# Designing a minibinder against an SDR family oxidoreductase

The binder covers two exposed strand edges of an SDR family NAD(P)-dependent oxidoreductase, along with neighboring hydrophobic patches and polar loops. All structures and effects described here come from computational prediction rather than measurement.

Target: MGGCRSHAHPITWAGRQHVTAVTQDVRHQPSDELLSAIGGRSVDVLINNAAQGAQHAEPGDIAAEGVLNAVDVNVAGPLRMVQAILPNLLAAPDPVIINVTSRLGSMAAQARGDYSELSTSYAYKISKAAQNMLTISLAHDLAGRVRCWAVHPGKLGH

Starting binder, 71 residues: MNIVEIILQILRALAERFRGRKAFVIIQVKDRSRDDDDDITEEEFERELGELLEEMSGFFDFVVSFAKEED

The two are predicted to dock like this:
Amino acid sequence: MGGCRSHAHPITWAGRQHVTAVTQDVRHQPSDELLSAIGGRSVDVLINNAAQGAQHAEPGDIAAEGVLNAVDVNVAGPLRMVQAILPNLLAAPDPVIINVTSRLGSMAAQARGDYSELSTSYAYKISKAAQNMLTISLAHDLAGRVRCWAVHPGKLGH
Amino acid sequence: MNIVEIILQILRALAERFRGRKAFVIIQVKDRSRDDDDDITEEEFERELGELLEEMSGFFDFVVSFAKEED
């Protein structure tokens, strides 16, 4: 973190009064700094938009650990965050979780070959498909208490 | 569409949903490393996200969690 302006005040580049910025590794439990920034406040919206990919490679060259890392970031990360702040979400009057996804995670579209001209990594595609299942599972289990949506770029609203 | 535009679209839709009160929003973002939509530098991302959140600060309070790798 390091102080912004050392002696006068902490001033960050995003040092706007209504924004608190923290850094964390989403592959671990949310940091004490992040949880302190949230405090005991009710949380109206959680947007999970952390995305980890890998370089595309031929099947014989794909690093299997890259797939595991992408699932950890793109799937387990959102789950850990939801678990940590579920009481804060449940305290809000109309809470919503939004998981930003990708059409590349659609198994039906991939099977049809809809994106066959793109050189996208297995790690990214696998993790986004798994993230979609996480969103579905949360939506079913939290129905009536917390809304859960998957949103992909380019088709928001309408 | 880059990540800042996605967030903007989400926040605009949410502003209509929460009309009449200031909502508390937590955003987890990865600065970069996406395969399919990432066309923005880290510097551009930070500047544009900051401007977006300031524009939306009349509707929302934010905590933004930047996902970084740590060893």

Each design is compared with the template, the best binder so far. Residues are the binder's unless marked as the target's.

## The second strand and the acidic loop

Q: F60 only grazes target H18. What does F60S do?

A: It is predicted to diminish binding sharply. S60 makes a backbone hydrogen bond to target H18, but K22 and S57 lose their contacts with that histidine. The ring may have supported the binder's own fold.

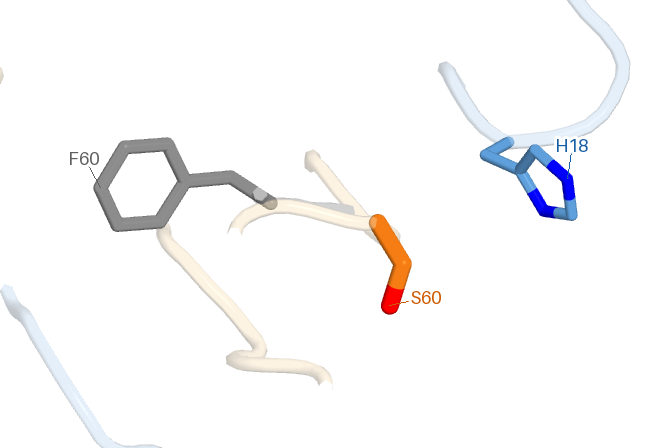
F60S beside target H18, with the old side chain gray, the new one orange and target residues blue. Throughout, dashed lines are the polar contacts of just the one model drawn; the text goes by what most predictions agree on, which may be fewer bonds.

Q: D35 hydrogen-bonds to target S121 and rests against target T120 and Y124, while R32, S33 and E70 make little or no contact. How does R32S/S33E/D35N/E70P fare?

A: Predicted binding is about unchanged. N35 merely brushes target Y124 and P70 meets target R27, so the D35 hydrogen bonds seem dispensable in this combination.

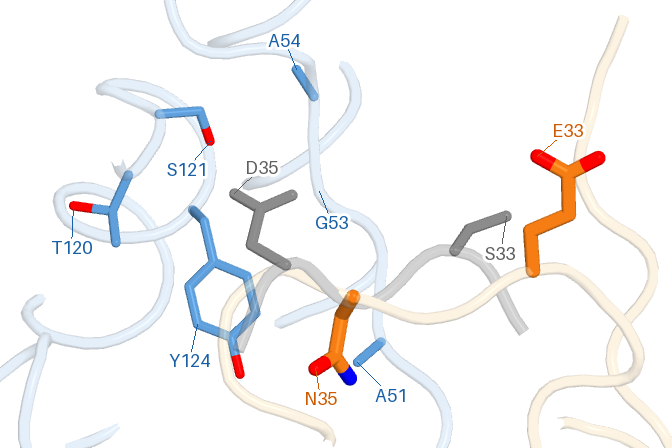
D35N and S33E near target A51, T120, S121 and Y124.

## Along the target's sheet

Q: R21 forms a salt bridge with target D44, Q28 hydrogen-bonds to target Q24 and N48, L53 touches target V19, and V64 pairs with the target's backbone. What about R21Y/Q28F/L53V/V64S?

A: The set is predicted to diminish binding greatly, and the binder cannot be placed reliably. Lost charge or crowding by F28 could contribute, but no single cause is isolated.

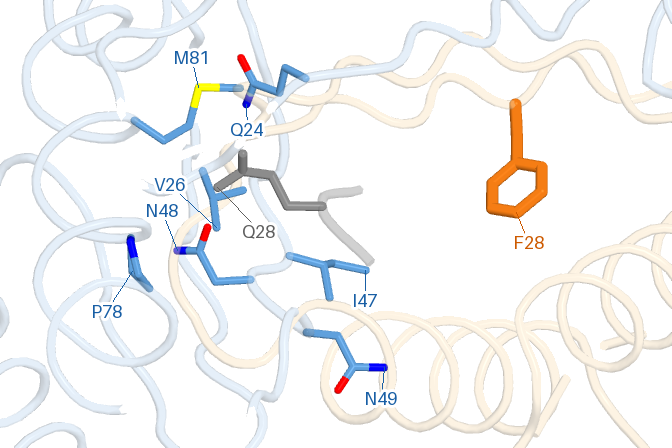
Q28F laid onto the template's pose, near target Q24, N48 and M81.

Q: I7 brushes target N49, L14 touches target V45, D35 bonds to target S121, and D61 bonds to target H18 and R41. What follows from I7L/L14D/D35N/D61F?

A: Predicted binding drops steeply, leaving the complex uncertain. A charge in the hydrophobic position 14 and the loss of D61's polar bonds are both plausible causes.

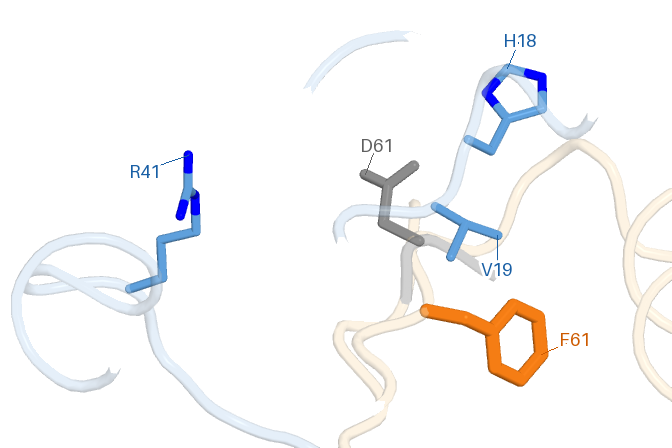
D61F near target H18, V19 and R41.

## The charged rim

Q: R17 forms a salt bridge with target D94 and lies against target W149, near the like charge of target R147. What does R17K change?

A: Little changes in predicted binding. Lysine keeps the salt bridge and loses the tryptophan contact, which appears nonessential.

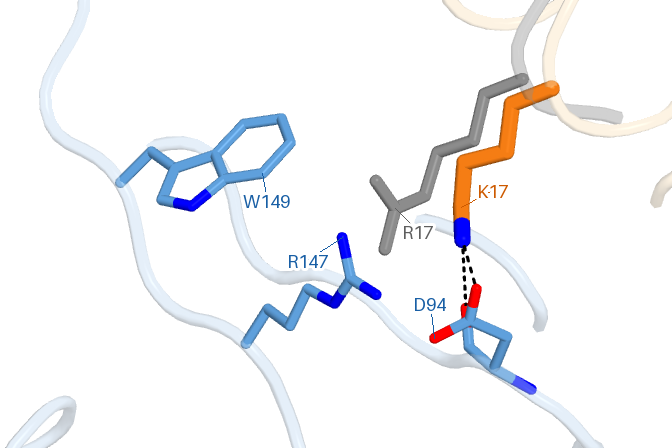
R17K near target D94, R147 and W149.

Q: D36 touches and hydrogen-bonds to target Y124. How does D36E compare?

A: The two are predicted to bind similarly. The longer glutamate keeps the contact without the hydrogen bond, suggesting that this bond adds little.

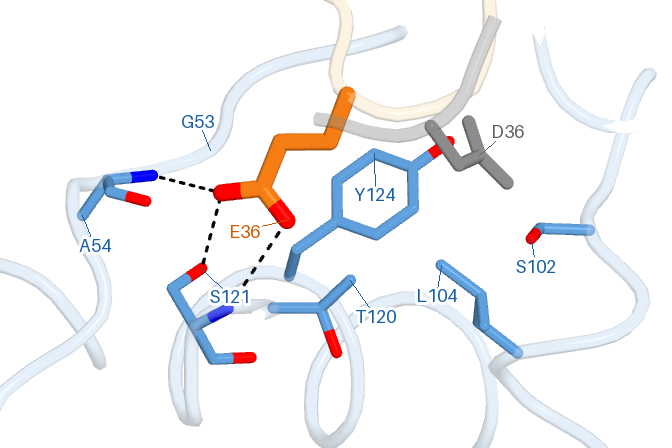
D36E near target S102, L104 and Y124.

Q: What if R17I replaces the arginine that meets target D94 and W149?

A: Predicted binding holds steady. Isoleucine retains the tryptophan contact and gives up the salt bridge, along with the repulsion from target R147. Position 17 apparently needs no charge.

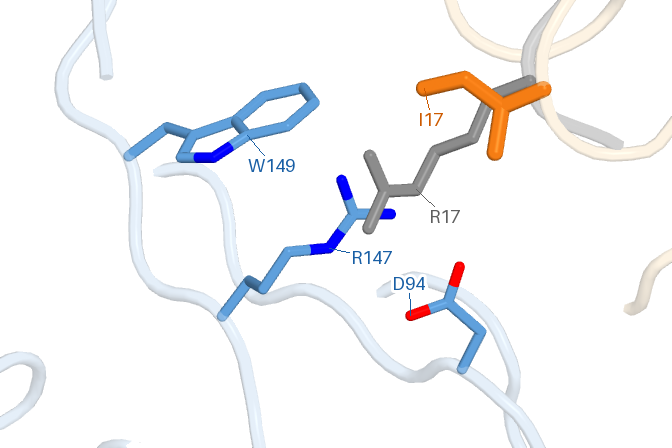
R17I near target D94, R147 and W149.

Q: E54 makes a salt bridge with target R16. What is the effect of E54Q?

A: There is no clear effect on predicted binding. Glutamine still lies against the arginine, and the charge pair may be worth little because water competes for it.

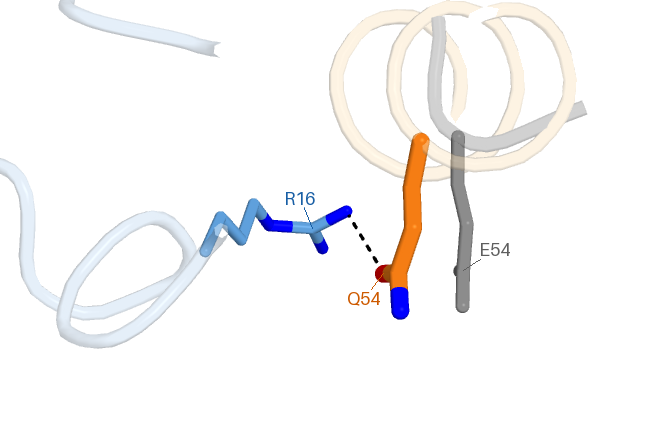
E54Q beside target R16.

## The first strand

Q: F24 nestles against target I38, R41 and V43, its backbone pairing with target D44 and V45. How does F24Q do?

A: It is predicted to leave binding much the same. Q24 keeps the pairing and most of the packing, and adds a hydrogen bond to the backbone of target S42, which may offset the lost ring.

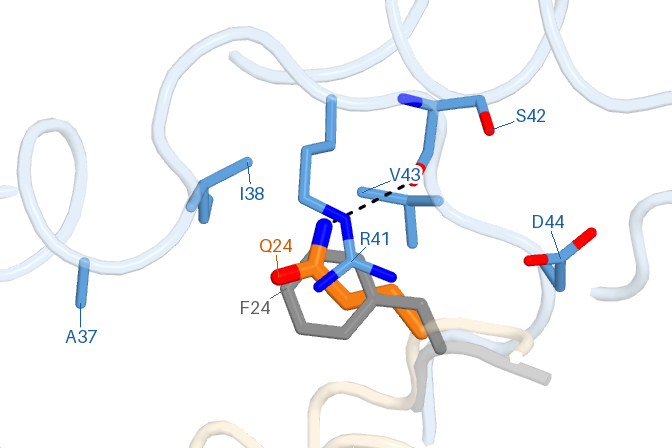
F24Q among target I38, R41, S42 and V43.

Q: Q28 hydrogen-bonds to target Q24 and N48, touches target M81 and pairs with the target's strand. What happens with Q28S?

A: Predicted binding stays level. Serine loses the side-chain bonds but still touches target M81 and pairs with target I47 and N49. The backbone probably does most of the work.

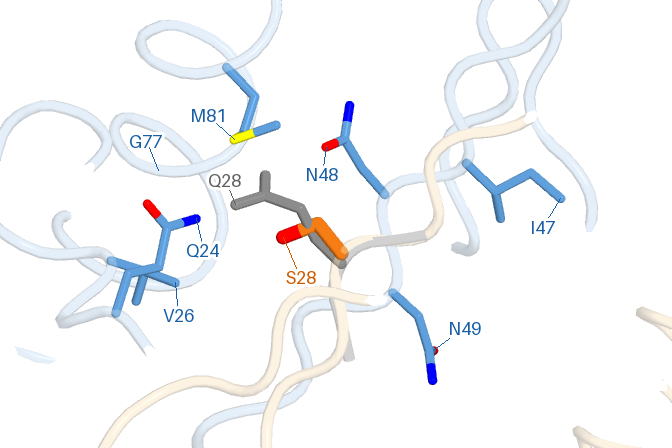
Q28S near target Q24, I47, N48 and M81.

## The second helix and its neighbors

Q: L53 rests against target V19. What does L53V do alone?

A: It is predicted to boost binding, and this design becomes the template. V53 touches target W13 and H18 as well as V19, perhaps because a shorter side chain lets the helix settle closer. The earlier loss with L53V therefore probably involved its companion substitutions.

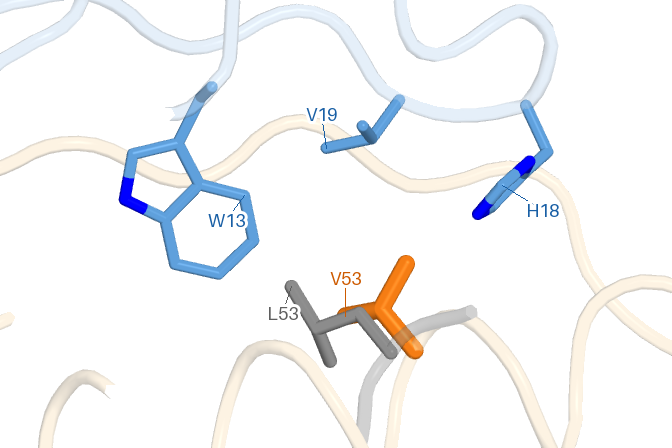
L53V near target W13, H18 and V19.

Q: D37 bonds to target S102 and R103, F45 grazes target N49, F62 touches target V19, and K68 pairs with target Q24. How does D37N/F45Y/F62Y/K68R turn out?

A: Together they are predicted to diminish binding. Y45 gains a hydrogen bond to target N49 and Y62 adds contact with target H18, but N37 and R68 lose their bonds. Those losses may outweigh the gains, though none is tested alone.

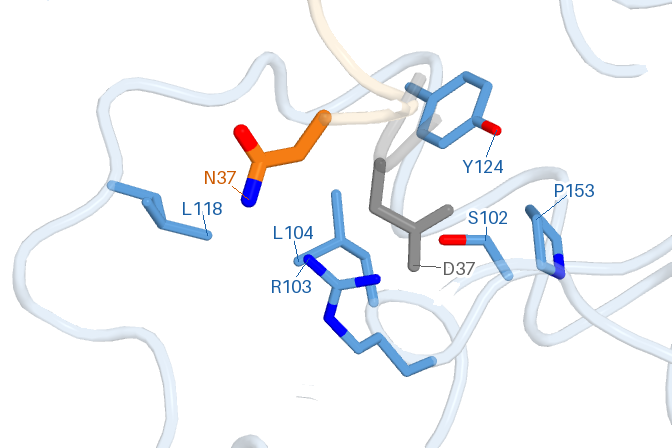
D37N near target S102, R103, L104 and L118.

Q: R21 pairs with target D44, F24 lies against target I38, G50 skims target W13 and R16, and S57 touches target H18. What comes of R21K/F24I/G50A/S57I?

A: A large loss of binding is predicted. The binder shifts: K21 lacks the salt bridge, and I24 pairs with target V45 and I47, further along the strand. The altered strand register may be responsible.

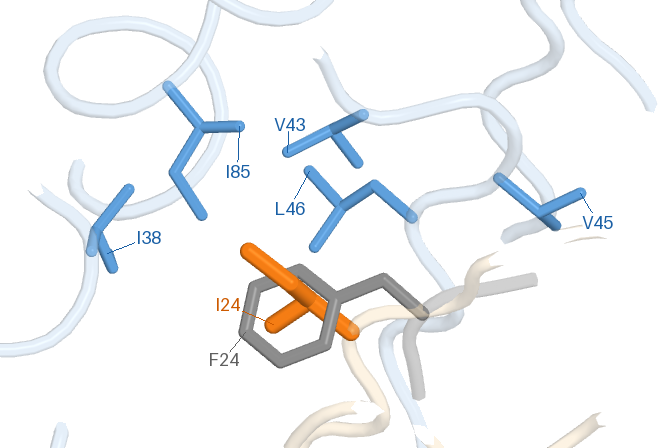
F24I near target I38, V43, L46 and I85, with the old binder laid onto the new pose.

Q: F62 lies against target V19 and pairs with the backbone of target H18 and T20. What does F62I do?

A: This substitution is predicted to diminish binding strongly. The pairing survives but the valine contact disappears, suggesting that the ring supplies packing that isoleucine cannot.

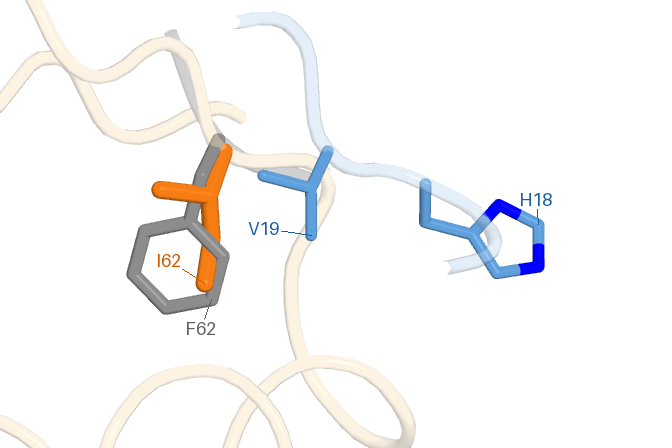
F62I near target H18 and V19.

## The binder's loops

Q: R32 makes only glancing contact with target N49 and A51. What about R32A?

A: Predicted binding hardly moves. Alanine still skims target A51, and the long side chain seems to have contributed little.

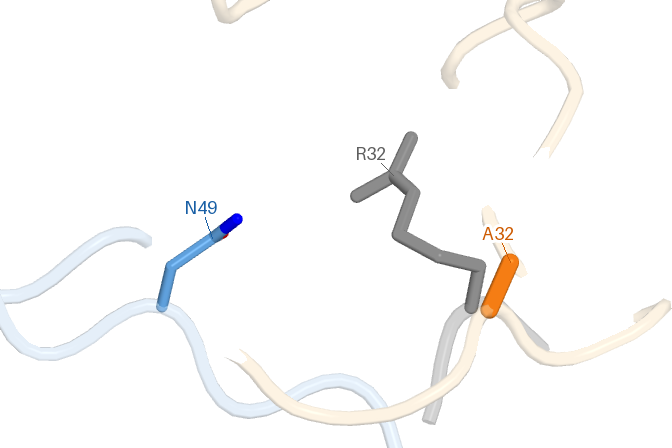
R32A near target N49.

Q: A13, K22 and R34 have no lasting target contact in the template, while D37 meets target S102, R103 and L104. How does A13R/K22R/R34E/D37P fare?

A: The combination is predicted to boost binding and becomes the template. R22 hydrogen-bonds to target H18, P37 rests against target L118, and D36 gains a bond to target S102; R13 and E34 make no lasting contact. Proline may steady the loop, but the credit cannot be divided. D37's bonds are evidently replaceable.

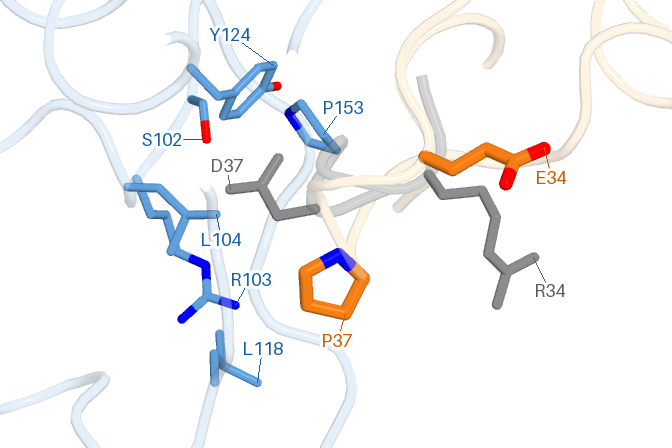
D37P and R34E, with target S102, R103, L104 and L118.

Q: R17 pairs with target D94, F18 touches target D44, R22 bonds to target H18, and D61 bonds to target H18 and R41. What results from R17K/F18L/R22F/D61F?

A: Predicted binding falls sharply. K17 loses contact, F22 joins L18 against target D44, and F61 takes up the backbone pairing with target H18 and T20, suggesting a slipped strand. R17K was tolerated alone, so the other substitutions are likelier causes.

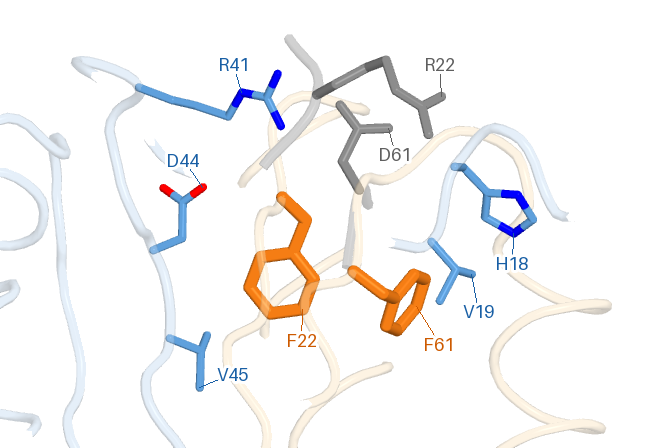
D61F and R22F near target H18, R41 and D44.

## What this target wants

The best design carries A13R/K22R/R34E/D37P/L53V: MNIVEIILQILRRLAERFRGRRAFVIIQVKDRSEDDPDDITEEEFERELGELVEEMSGFFDFVVSFAKEED

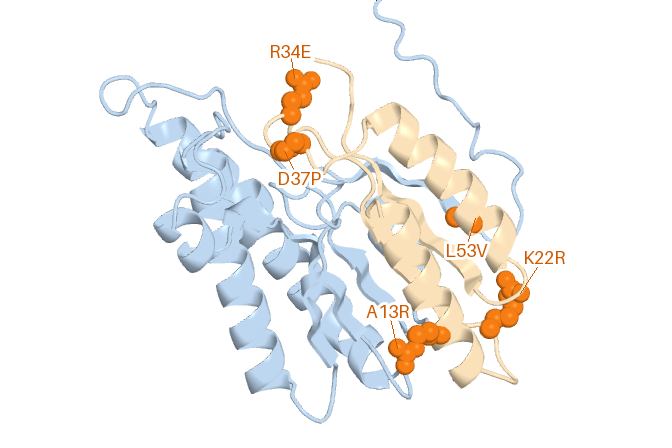
The final complex, with the target pale blue, the binder pale orange and side chains that differ from the start as orange spheres.

The predictions favor backbone pairing along both target edges: binder residues 24–28 with target D44–N49, and 62–66 with target H18–Q24. Hydrophobic side chains flank this pairing, including I3, I7, I10 and I26. The clearest single preferences are valine over leucine at 53, facing target W13 and V19, and phenylalanine over serine at 60 and over isoleucine at 62.

At the rim, the predictions favor keeping R21 near target D44, R22 near target H18, D61 near target R41 and P37 near target L118, although these are tested only in groups. Positions 17, 24, 28, 32, 36 and 54 tolerate the single substitutions tried, so many polar bonds appear optional. Avoid removing the rings at 60 and 62, and be wary of a charge at 14, phenylalanine at 61 or combinations that shift the strand register.